# Side-chain preferences of a minibinder for a Sel1 repeat family protein

The binder covered a long, mostly helical surface of its target, a Sel1 repeat family protein. That surface ran from a hydrophobic stretch near the amino terminus, across a patch of tyrosines and aliphatic residues, to a more polar region rich in asparagine.

Target sequence: MRVFYGMLGVFVFLSCTLSVRASDDYYTNLKKDANSGNALAQYKLGAMYLVVSGDYKKAFYWTNKSAIQGNSDAQNNLGLLYYYGRGVDKNIKKAGYWWGKAADAGNASAQNDLAMLYKNGLLKDARCDKIMDLLNSSAQKDFELAYLNIGNLYSTGECVNRDMHEAVIWWEKASIKNNGQAEFNLAGAYMRGDGVFPDSGMADIYLKKSCSHGYAGACDLLKK

Starting binder, 92 residues: RLREALKEAFRSLFSRFFDDEDERRHADEFAEEFLDDADSSSDDDDDLSEDDLERLLEEFLDRFVTSLARYRFRRERERDGFGDSLSERLRR

Modelled complex:
Amino acid sequence: MRVFYGMLGVFVFLSCTLSVRASDDYYTNLKKDANSGNALAQYKLGAMYLVVSGDYKKAFYWTNKSAIQGNSDAQNNLGLLYYYGRGVDKNIKKAGYWWGKAADAGNASAQNDLAMLYKNGLLKDARCDKIMDLLNSSAQKDFELAYLNIGNLYSTGECVNRDMHEAVIWWEKASIKNNGQAEFNLAGAYMRGDGVFPDSGMADIYLKKSCSHGYAGACDLLKK
Amino acid sequence: RLREALKEAFRSLFSRFFDDEDERRHADEFAEEFLDDADSSSDDDDDLSEDDLERLLEEFLDRFVTSLARYRFRRERERDGFGDSLSERLRR
């Protein structure tokens, strides 16, 4: 076999061969376990169809089988599939149902998303105590979007008395997790002196952080 | 070095799935954290066999697919403005 010349060529070939073999073995074993009824394997196979193949119907099929068996990560993803209408017709009520099950099992992403369904009026009987319970439970699990959303509620006075000092505290927690939206909000707070003493230097620092963390609105402002 | 070779193998696995700089950054960050966890959980010296490398690549793939799915859904929430009408009011 006259395949590769020099050490670098041999290494590159071996790396590619190992990568292909690992991928094939992973998919084969995953499909075998999912067909045998393993809920975790069904969840992972659903995720694989979602992000690797883009086959949303197969993603829904396997995610649904796993969710019915009580896998809370699959229940969370099933809520997302219904919310966005991926592989299944969009259905907000079913998204709320499956996020409800995942939230009861402690899934922080589902807790946050269910709270936002209630807050945005997409589900009936929205109550502020329920919204806040879900967001606080999600934040206790260090879920970044819950920090952002609690800070936003304090900044508007929705469900809580308006308190920009509290909003800044919660947005700082989200900023530690590199949340660009929270950093944009912090830049605004420092620029206006809302909840903090005005500080244009800190405002500029947070605006730059916000852009570097992928918030396009901040990048657009810095270009001006 | 072996760490950089592993990162190149991970990039080779996923270069076909990414058109987006943010997704590439996510994959690189995940690979760094994965390799840090693998180093801390290993009692072994620097001798990694071909079988050890293949097992490590399989473990990486197993954990990465679910991480990427979570990441993509998070980005969809941000693009869709799900629960985020406040940011537009604060821009003013």

All structures and binding changes described here came from computation, and none was measured. Each mutant was built from the best binder so far, the incumbent, and compared with it. Mutations always refer to the binder.

## The third helix and its flanking contacts

Changing leucine 53 to tyrosine and glutamate 76 to arginine was predicted to destabilize the complex severely. Both sat in the third helix, where the leucine had rested against target Leu18 and the glutamate had touched target Tyr84 and formed a salt bridge with target Arg86. The mutant could not be placed reliably. Crowding by the ring and repulsion between arginines were both plausible causes.

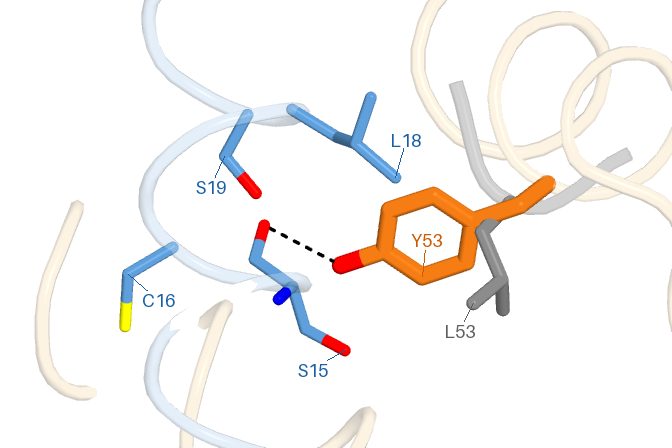
Leucine 53 to tyrosine beside target Ser15, Leu18 and Ser19, with the old side chain gray, the new one orange and target residues blue. Throughout, dashed lines are the polar contacts of just the one model drawn; a bond that most other predictions lack is treated as absent in the text.

Leucine 13 to isoleucine, paired with threonine 66 to proline, left predicted binding essentially unchanged. Position 13, in the first helix, still lay against target Ser19, and position 66, in the third, against target Tyr43. Neither contact seemed to depend on an exact side-chain shape, and the starting design remained the incumbent.

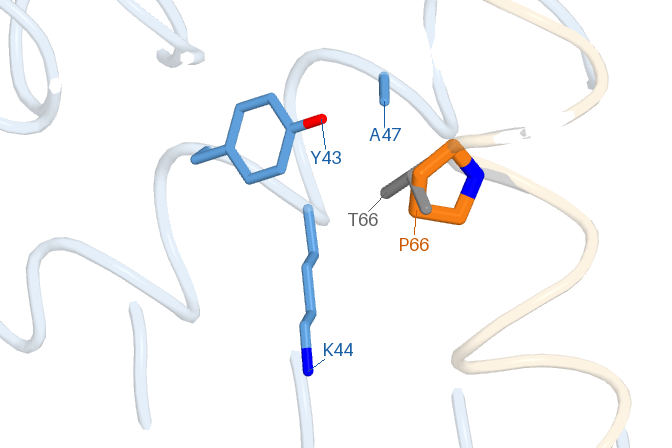
Threonine 66 to proline near target Tyr43, Lys44 and Ala47.

Leucine 90 to methionine had no appreciable effect on predicted binding. This fourth-helix leucine had leaned on target Asn185, whereas the more flexible methionine only grazed that residue and target Arg192. Binder Ser85 gained a hydrogen bond to target Gln181, but the mutation was not kept.

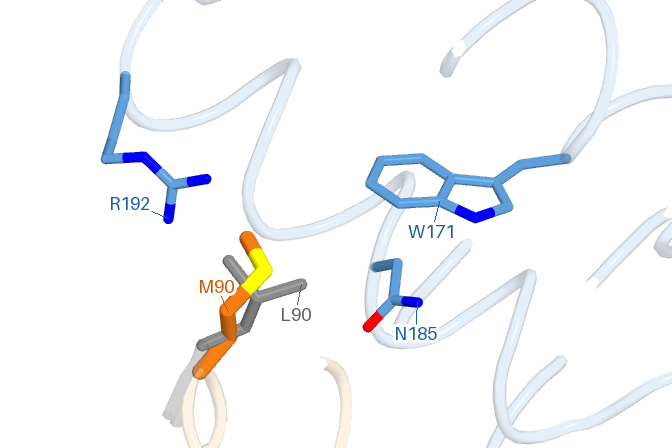
Leucine 90 to methionine near target Trp171, Asn185 and Arg192.

The mutation of leucine 61 to aspartate was predicted to impair binding. Midway along the third helix, the leucine had nestled against target Ser23 and Tyr26, and without it the binder's placement became uncertain. A carboxylate is costly to strip of water, which probably made it unsuitable beside this aromatic ring.

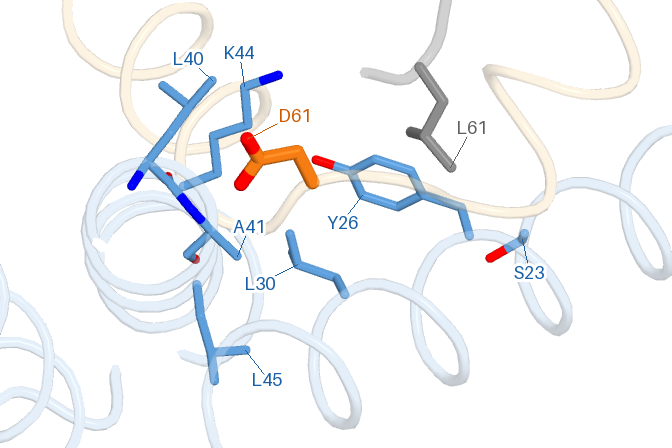
Leucine 61 to aspartate, superposed on the earlier pose, near target Ser23, Tyr26 and Lys44.

## The loop after the third helix and the surrounding helices

Combining threonine 66 to proline with glycine 83 to asparagine was predicted to stabilize the complex. Proline again met target Tyr43. In the loop, glycine had only skimmed the surface, but asparagine settled against target Asn149 and hydrogen-bonded to it, with a backbone hydrogen bond to target Asn152. The proline's earlier appearance in a neutral pair pointed toward the asparagine, although neither was tested alone. This mutant became the incumbent.

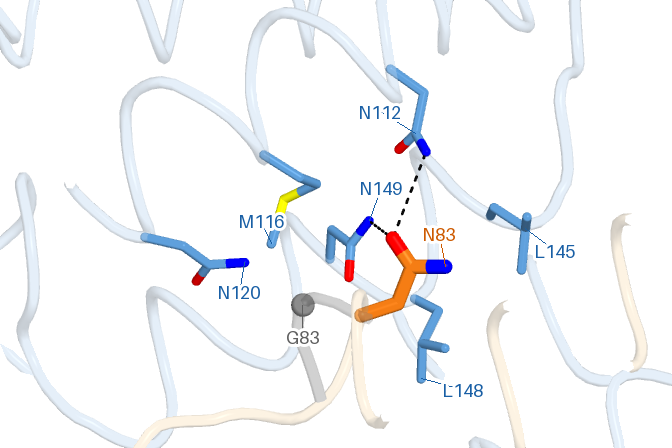
Glycine 83 to asparagine among target Met116, Asn120, Leu145 and Asn149.

Predicted binding held steady when asparagine 83 was changed to serine and glutamate 88 to threonine. Serine gave up the bonds to target Asn149 and Asn152, and threonine, in the fourth helix, lost those to target Gln181 and Asn185. These bonds therefore appeared dispensable, and any benefit at position 83 may instead have come from replacing a flexible glycine. The incumbent kept Asn83 and Glu88.

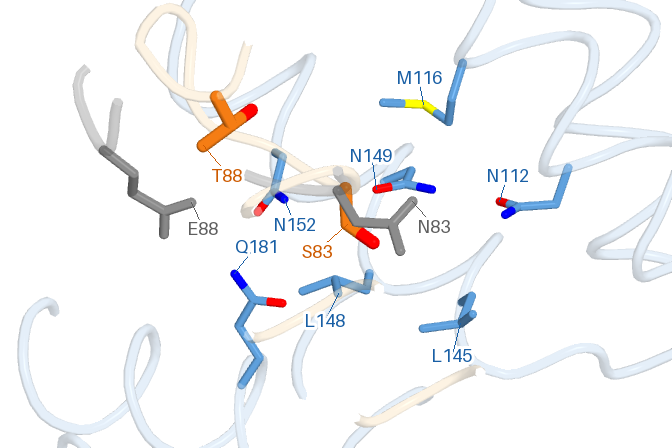
Asparagine 83 to serine and glutamate 88 to threonine near target Asn149, Asn152 and Gln181.

Glutamate 8 to phenylalanine with leucine 61 to valine proved neutral for predicted binding and was not retained. The pose shifted, with the first helix leaving target Phe11 and its new phenylalanine reaching target Cys16. Valine contacted target Tyr26, Lys44 and Met48. Set beside the aspartate result, this suggested that nonpolar character mattered more than length at position 61.

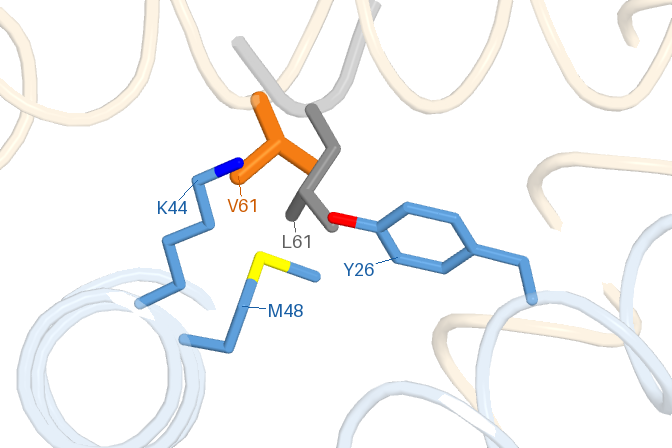
Leucine 61 to valine near target Tyr26, Lys44 and Met48, with the old binder superposed on the new pose.

Together, leucine 53 to alanine and arginine 72 to glutamate were predicted to diminish binding sharply. No dependable pose emerged. Alanine removed most of the side chain that had met target Leu18, while glutamate could not donate the hydrogen bond that arginine had made to the backbone of target Val51. Either loss could have been responsible.

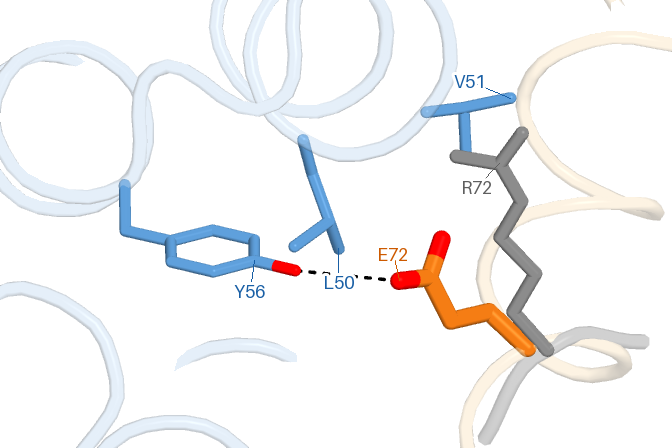
Arginine 72 to glutamate near target Leu50, Val51 and Tyr56.

## The loop after the first helix

Phenylalanine 18 to valine was predicted to boost binding greatly. Neither residue made a persistent contact with the target, and the only addition was binder Ala9 meeting target Phe11. The contacts did not explain so large a gain, though an effect on the binder's own packing was conceivable. Val18 was carried forward in the new incumbent.

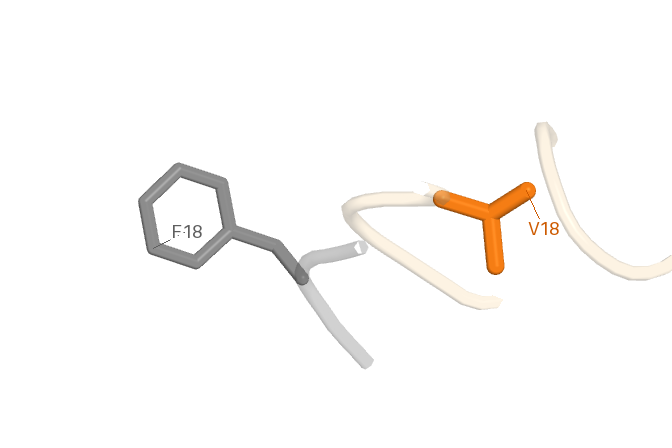
Phenylalanine 18 to valine, with the old binder superposed on the new pose and no target residue close enough to draw.

## The two ends of the interface

Glutamate 50 to tyrosine together with phenylalanine 82 to valine was predicted to destabilize the complex. Near the start of the third helix, tyrosine preserved the contact with target Leu18 but forfeited a salt bridge to target Arg21. In the loop, phenylalanine had lain against target Tyr83, Asp113 and Met116, with a backbone hydrogen bond to target Asn120, whereas valine hardly reached this surface. Lost charge pairing, lost aromatic bulk or both probably accounted for the decline.

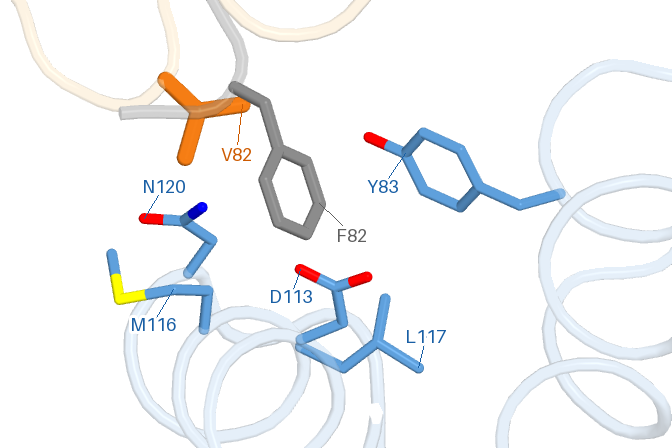
Phenylalanine 82 to valine near target Tyr83, Asp113, Met116 and Asn120.

A mutant carrying leucine 13 to histidine and leucine 86 to tyrosine was predicted to impair binding. Histidine touched target Ser23 in place of Ser19. In the fourth helix, tyrosine left target Thr156 for Met164, Trp171, Asn185 and Gly188, and hydrogen-bonded to target Asp194. This richer set of contacts did not translate into a gain. A polar histidine may have suited the first helix poorly, but its effect was not isolated.

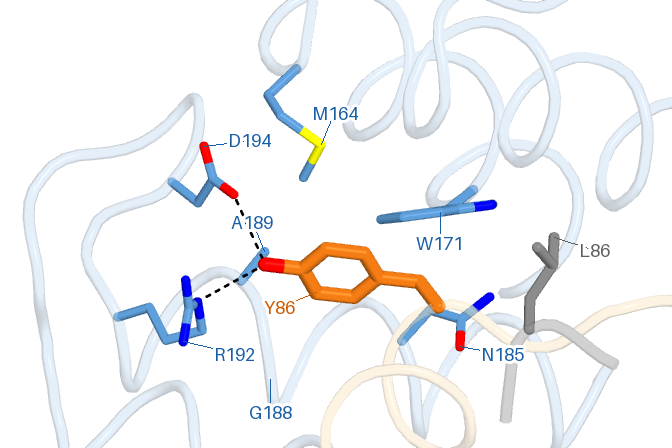
Leucine 86 to tyrosine near target Met164, Trp171, Asn185 and Asp194, with the old binder superposed on the new pose.

Glutamate 88 to glutamine made little difference to predicted binding and was set aside. In this incumbent the glutamate had no lasting target contact, and glutamine merely brushed target Gln181 and Asn185. As with threonine, the charge at this position appeared unnecessary.

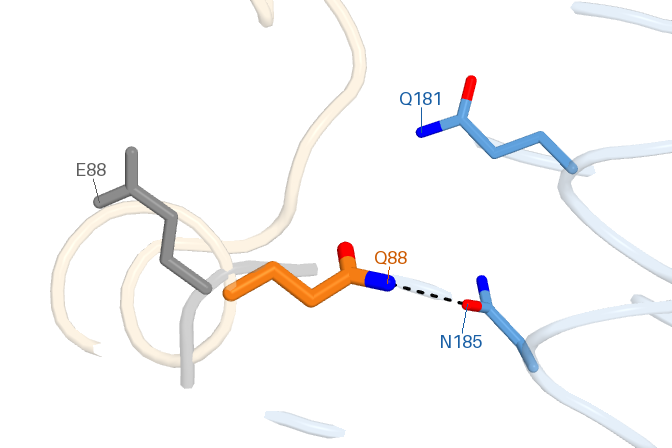
Glutamate 88 to glutamine near target Gln181 and Asn185.

Aspartate 22 to glutamate likewise left the predicted stability of the complex where it was. The longer side chain retained its charge and just reached from the second helix to target Gly214, apparently too slight a contact to matter. The incumbent was unchanged.

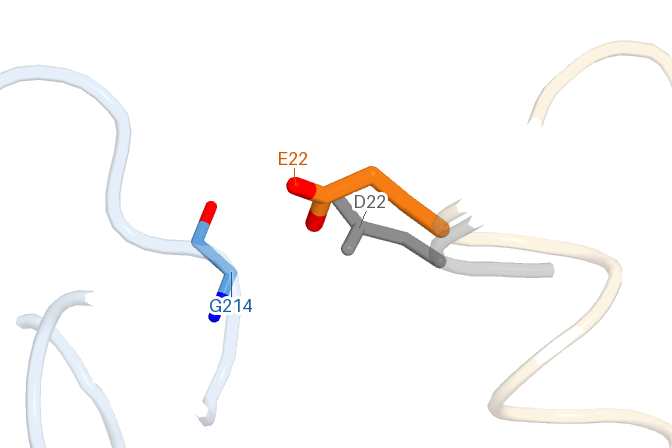
Aspartate 22 to glutamate near target Gly214.

## The central patch and its margins

Alanine 5 to serine combined with phenylalanine 73 to glutamate was predicted to diminish binding drastically. Serine maintained the first helix's contact with target Phe11. The third-helix phenylalanine had fitted against target Leu50, Leu80 and Tyr84; glutamate retained only Leu80 and brought a negative charge close to target Asp113. Binder Arg72 also lost its packing against target Val51. Placing an acid in this hydrophobic site was the likelier cause, though it was not tested separately.

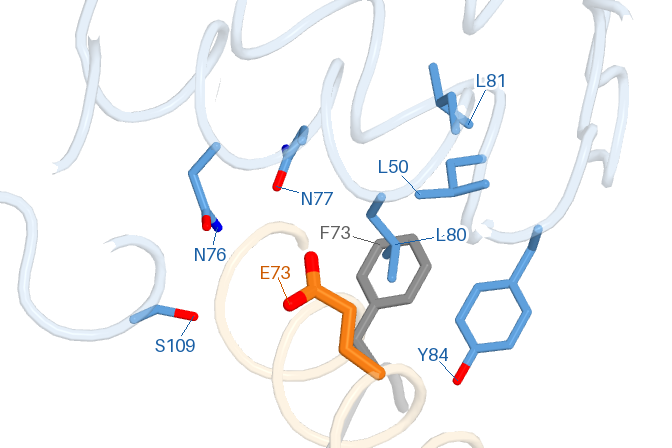
Phenylalanine 73 to glutamate among target Leu50, Leu80, Leu81 and Tyr84.

Valine 65 to leucine with arginine 77 to glutamine was predicted to improve binding. Both lay in the third helix. Leucine kept target Met48 and Val51 and traded Ala47 for Val52, perhaps filling this nonpolar patch better. Glutamine replaced a salt bridge to target Asp113 with a hydrogen bond and lost target Ser109 and Leu145, but lay against target Tyr84, to which binder Asp80 now hydrogen-bonded. The individual contributions were unresolved, and both mutations entered the incumbent.

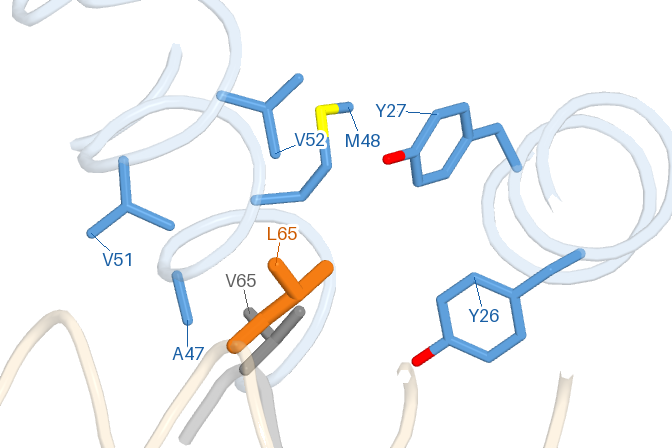
Valine 65 to leucine near target Ala47, Met48, Val51 and Val52.

Alanine 9 to serine and leucine 86 to proline jointly produced no clear change in predicted binding. Serine added a hydrogen bond from the first helix to target Ser15 and kept the backbone bond to target Ser19. Proline, like the leucine before it, sat only loosely against the target. Binder Asp47 lost its salt bridge with target Arg2, possibly offsetting any gain, and the pair was dropped.

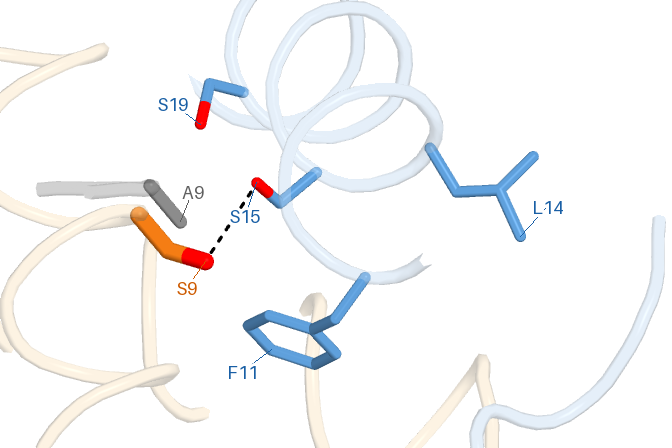
Alanine 9 to serine near target Phe11, Ser15 and Ser19.

With glutamate 58 to isoleucine and aspartate 80 to glutamate, predicted binding stayed level. Isoleucine preserved the third helix's contacts with target Ala22 and Tyr26 while removing a negative charge near target Asp25. At the end of that helix, glutamate hydrogen-bonded to target Tyr83 as well as Tyr84. These apparently favorable changes brought no net benefit, for reasons the contacts left unclear, and neither was adopted.

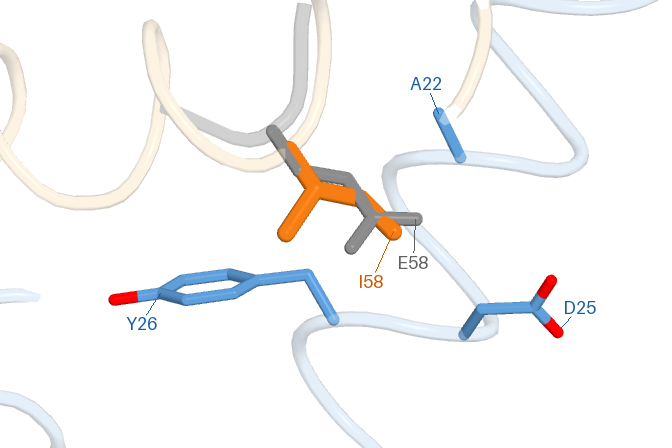
Glutamate 58 to isoleucine near target Ala22, Asp25 and Tyr26.

Arginine 75 to glutamine was predicted to destabilize the complex strongly. Neither side chain engaged the target consistently from this third-helix position. The pose shifted and the first helix left target Phe11, but a similar movement had been harmless in the valine 61 mutant, so the contacts offered no adequate explanation. The arginine may have supported the fold of the acid-rich binder.

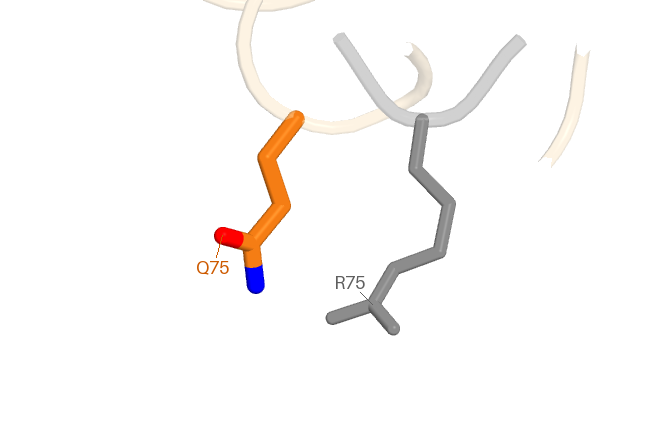
Arginine 75 to glutamine, with no target residue close enough to draw.

## The complex as a whole

The best design differed from the start at Val18, Leu65, Pro66, Gln77 and Asn83. It was predicted to bind far better, with a confidently modelled interface.

Its sequence: RLREALKEAFRSLFSRFVDDEDERRHADEFAEEFLDDADSSSDDDDDLSEDDLERLLEEFLDRFLPSLARYRFRREQERDGFNDSLSERLRR

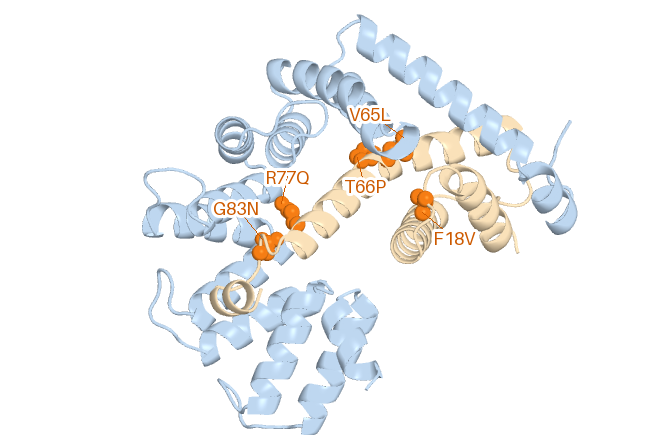
The final complex, with the target pale blue, the binder pale orange and the side chains that differ from the start as orange spheres.

The predictions favored an interface carried by the binder's third helix and the loop after it. The clearest preference there was for a nonpolar residue at position 61, against target Tyr26. Paired mutations supported keeping Leu53 against target Leu18, Phe73 against target Leu50, Leu80 and Tyr84, and Phe82 against target Tyr83 and Met116. They also favored leucine at 65 beside target Met48, Val51 and Val52, together with glutamine at 77 beside target Tyr84 and Asp113. Asparagine or serine served at position 83, and proline was accommodated at 66.

Among charged residues, the same paired evidence favored retaining binder Glu50 opposite target Arg21, binder Arg72 at the backbone of target Val51, and binder Glu76 opposite target Arg86. Away from direct contact, the predictions strongly preferred valine to phenylalanine at 18 and arginine to glutamine at 75. They argued against acids at 61 or 73, reversed charges at 72 or 76, large changes of size at 53 or 82, and the combination of histidine at 13 with tyrosine at 86. Extra peripheral contacts were not, by themselves, a reliable route to stronger predicted binding.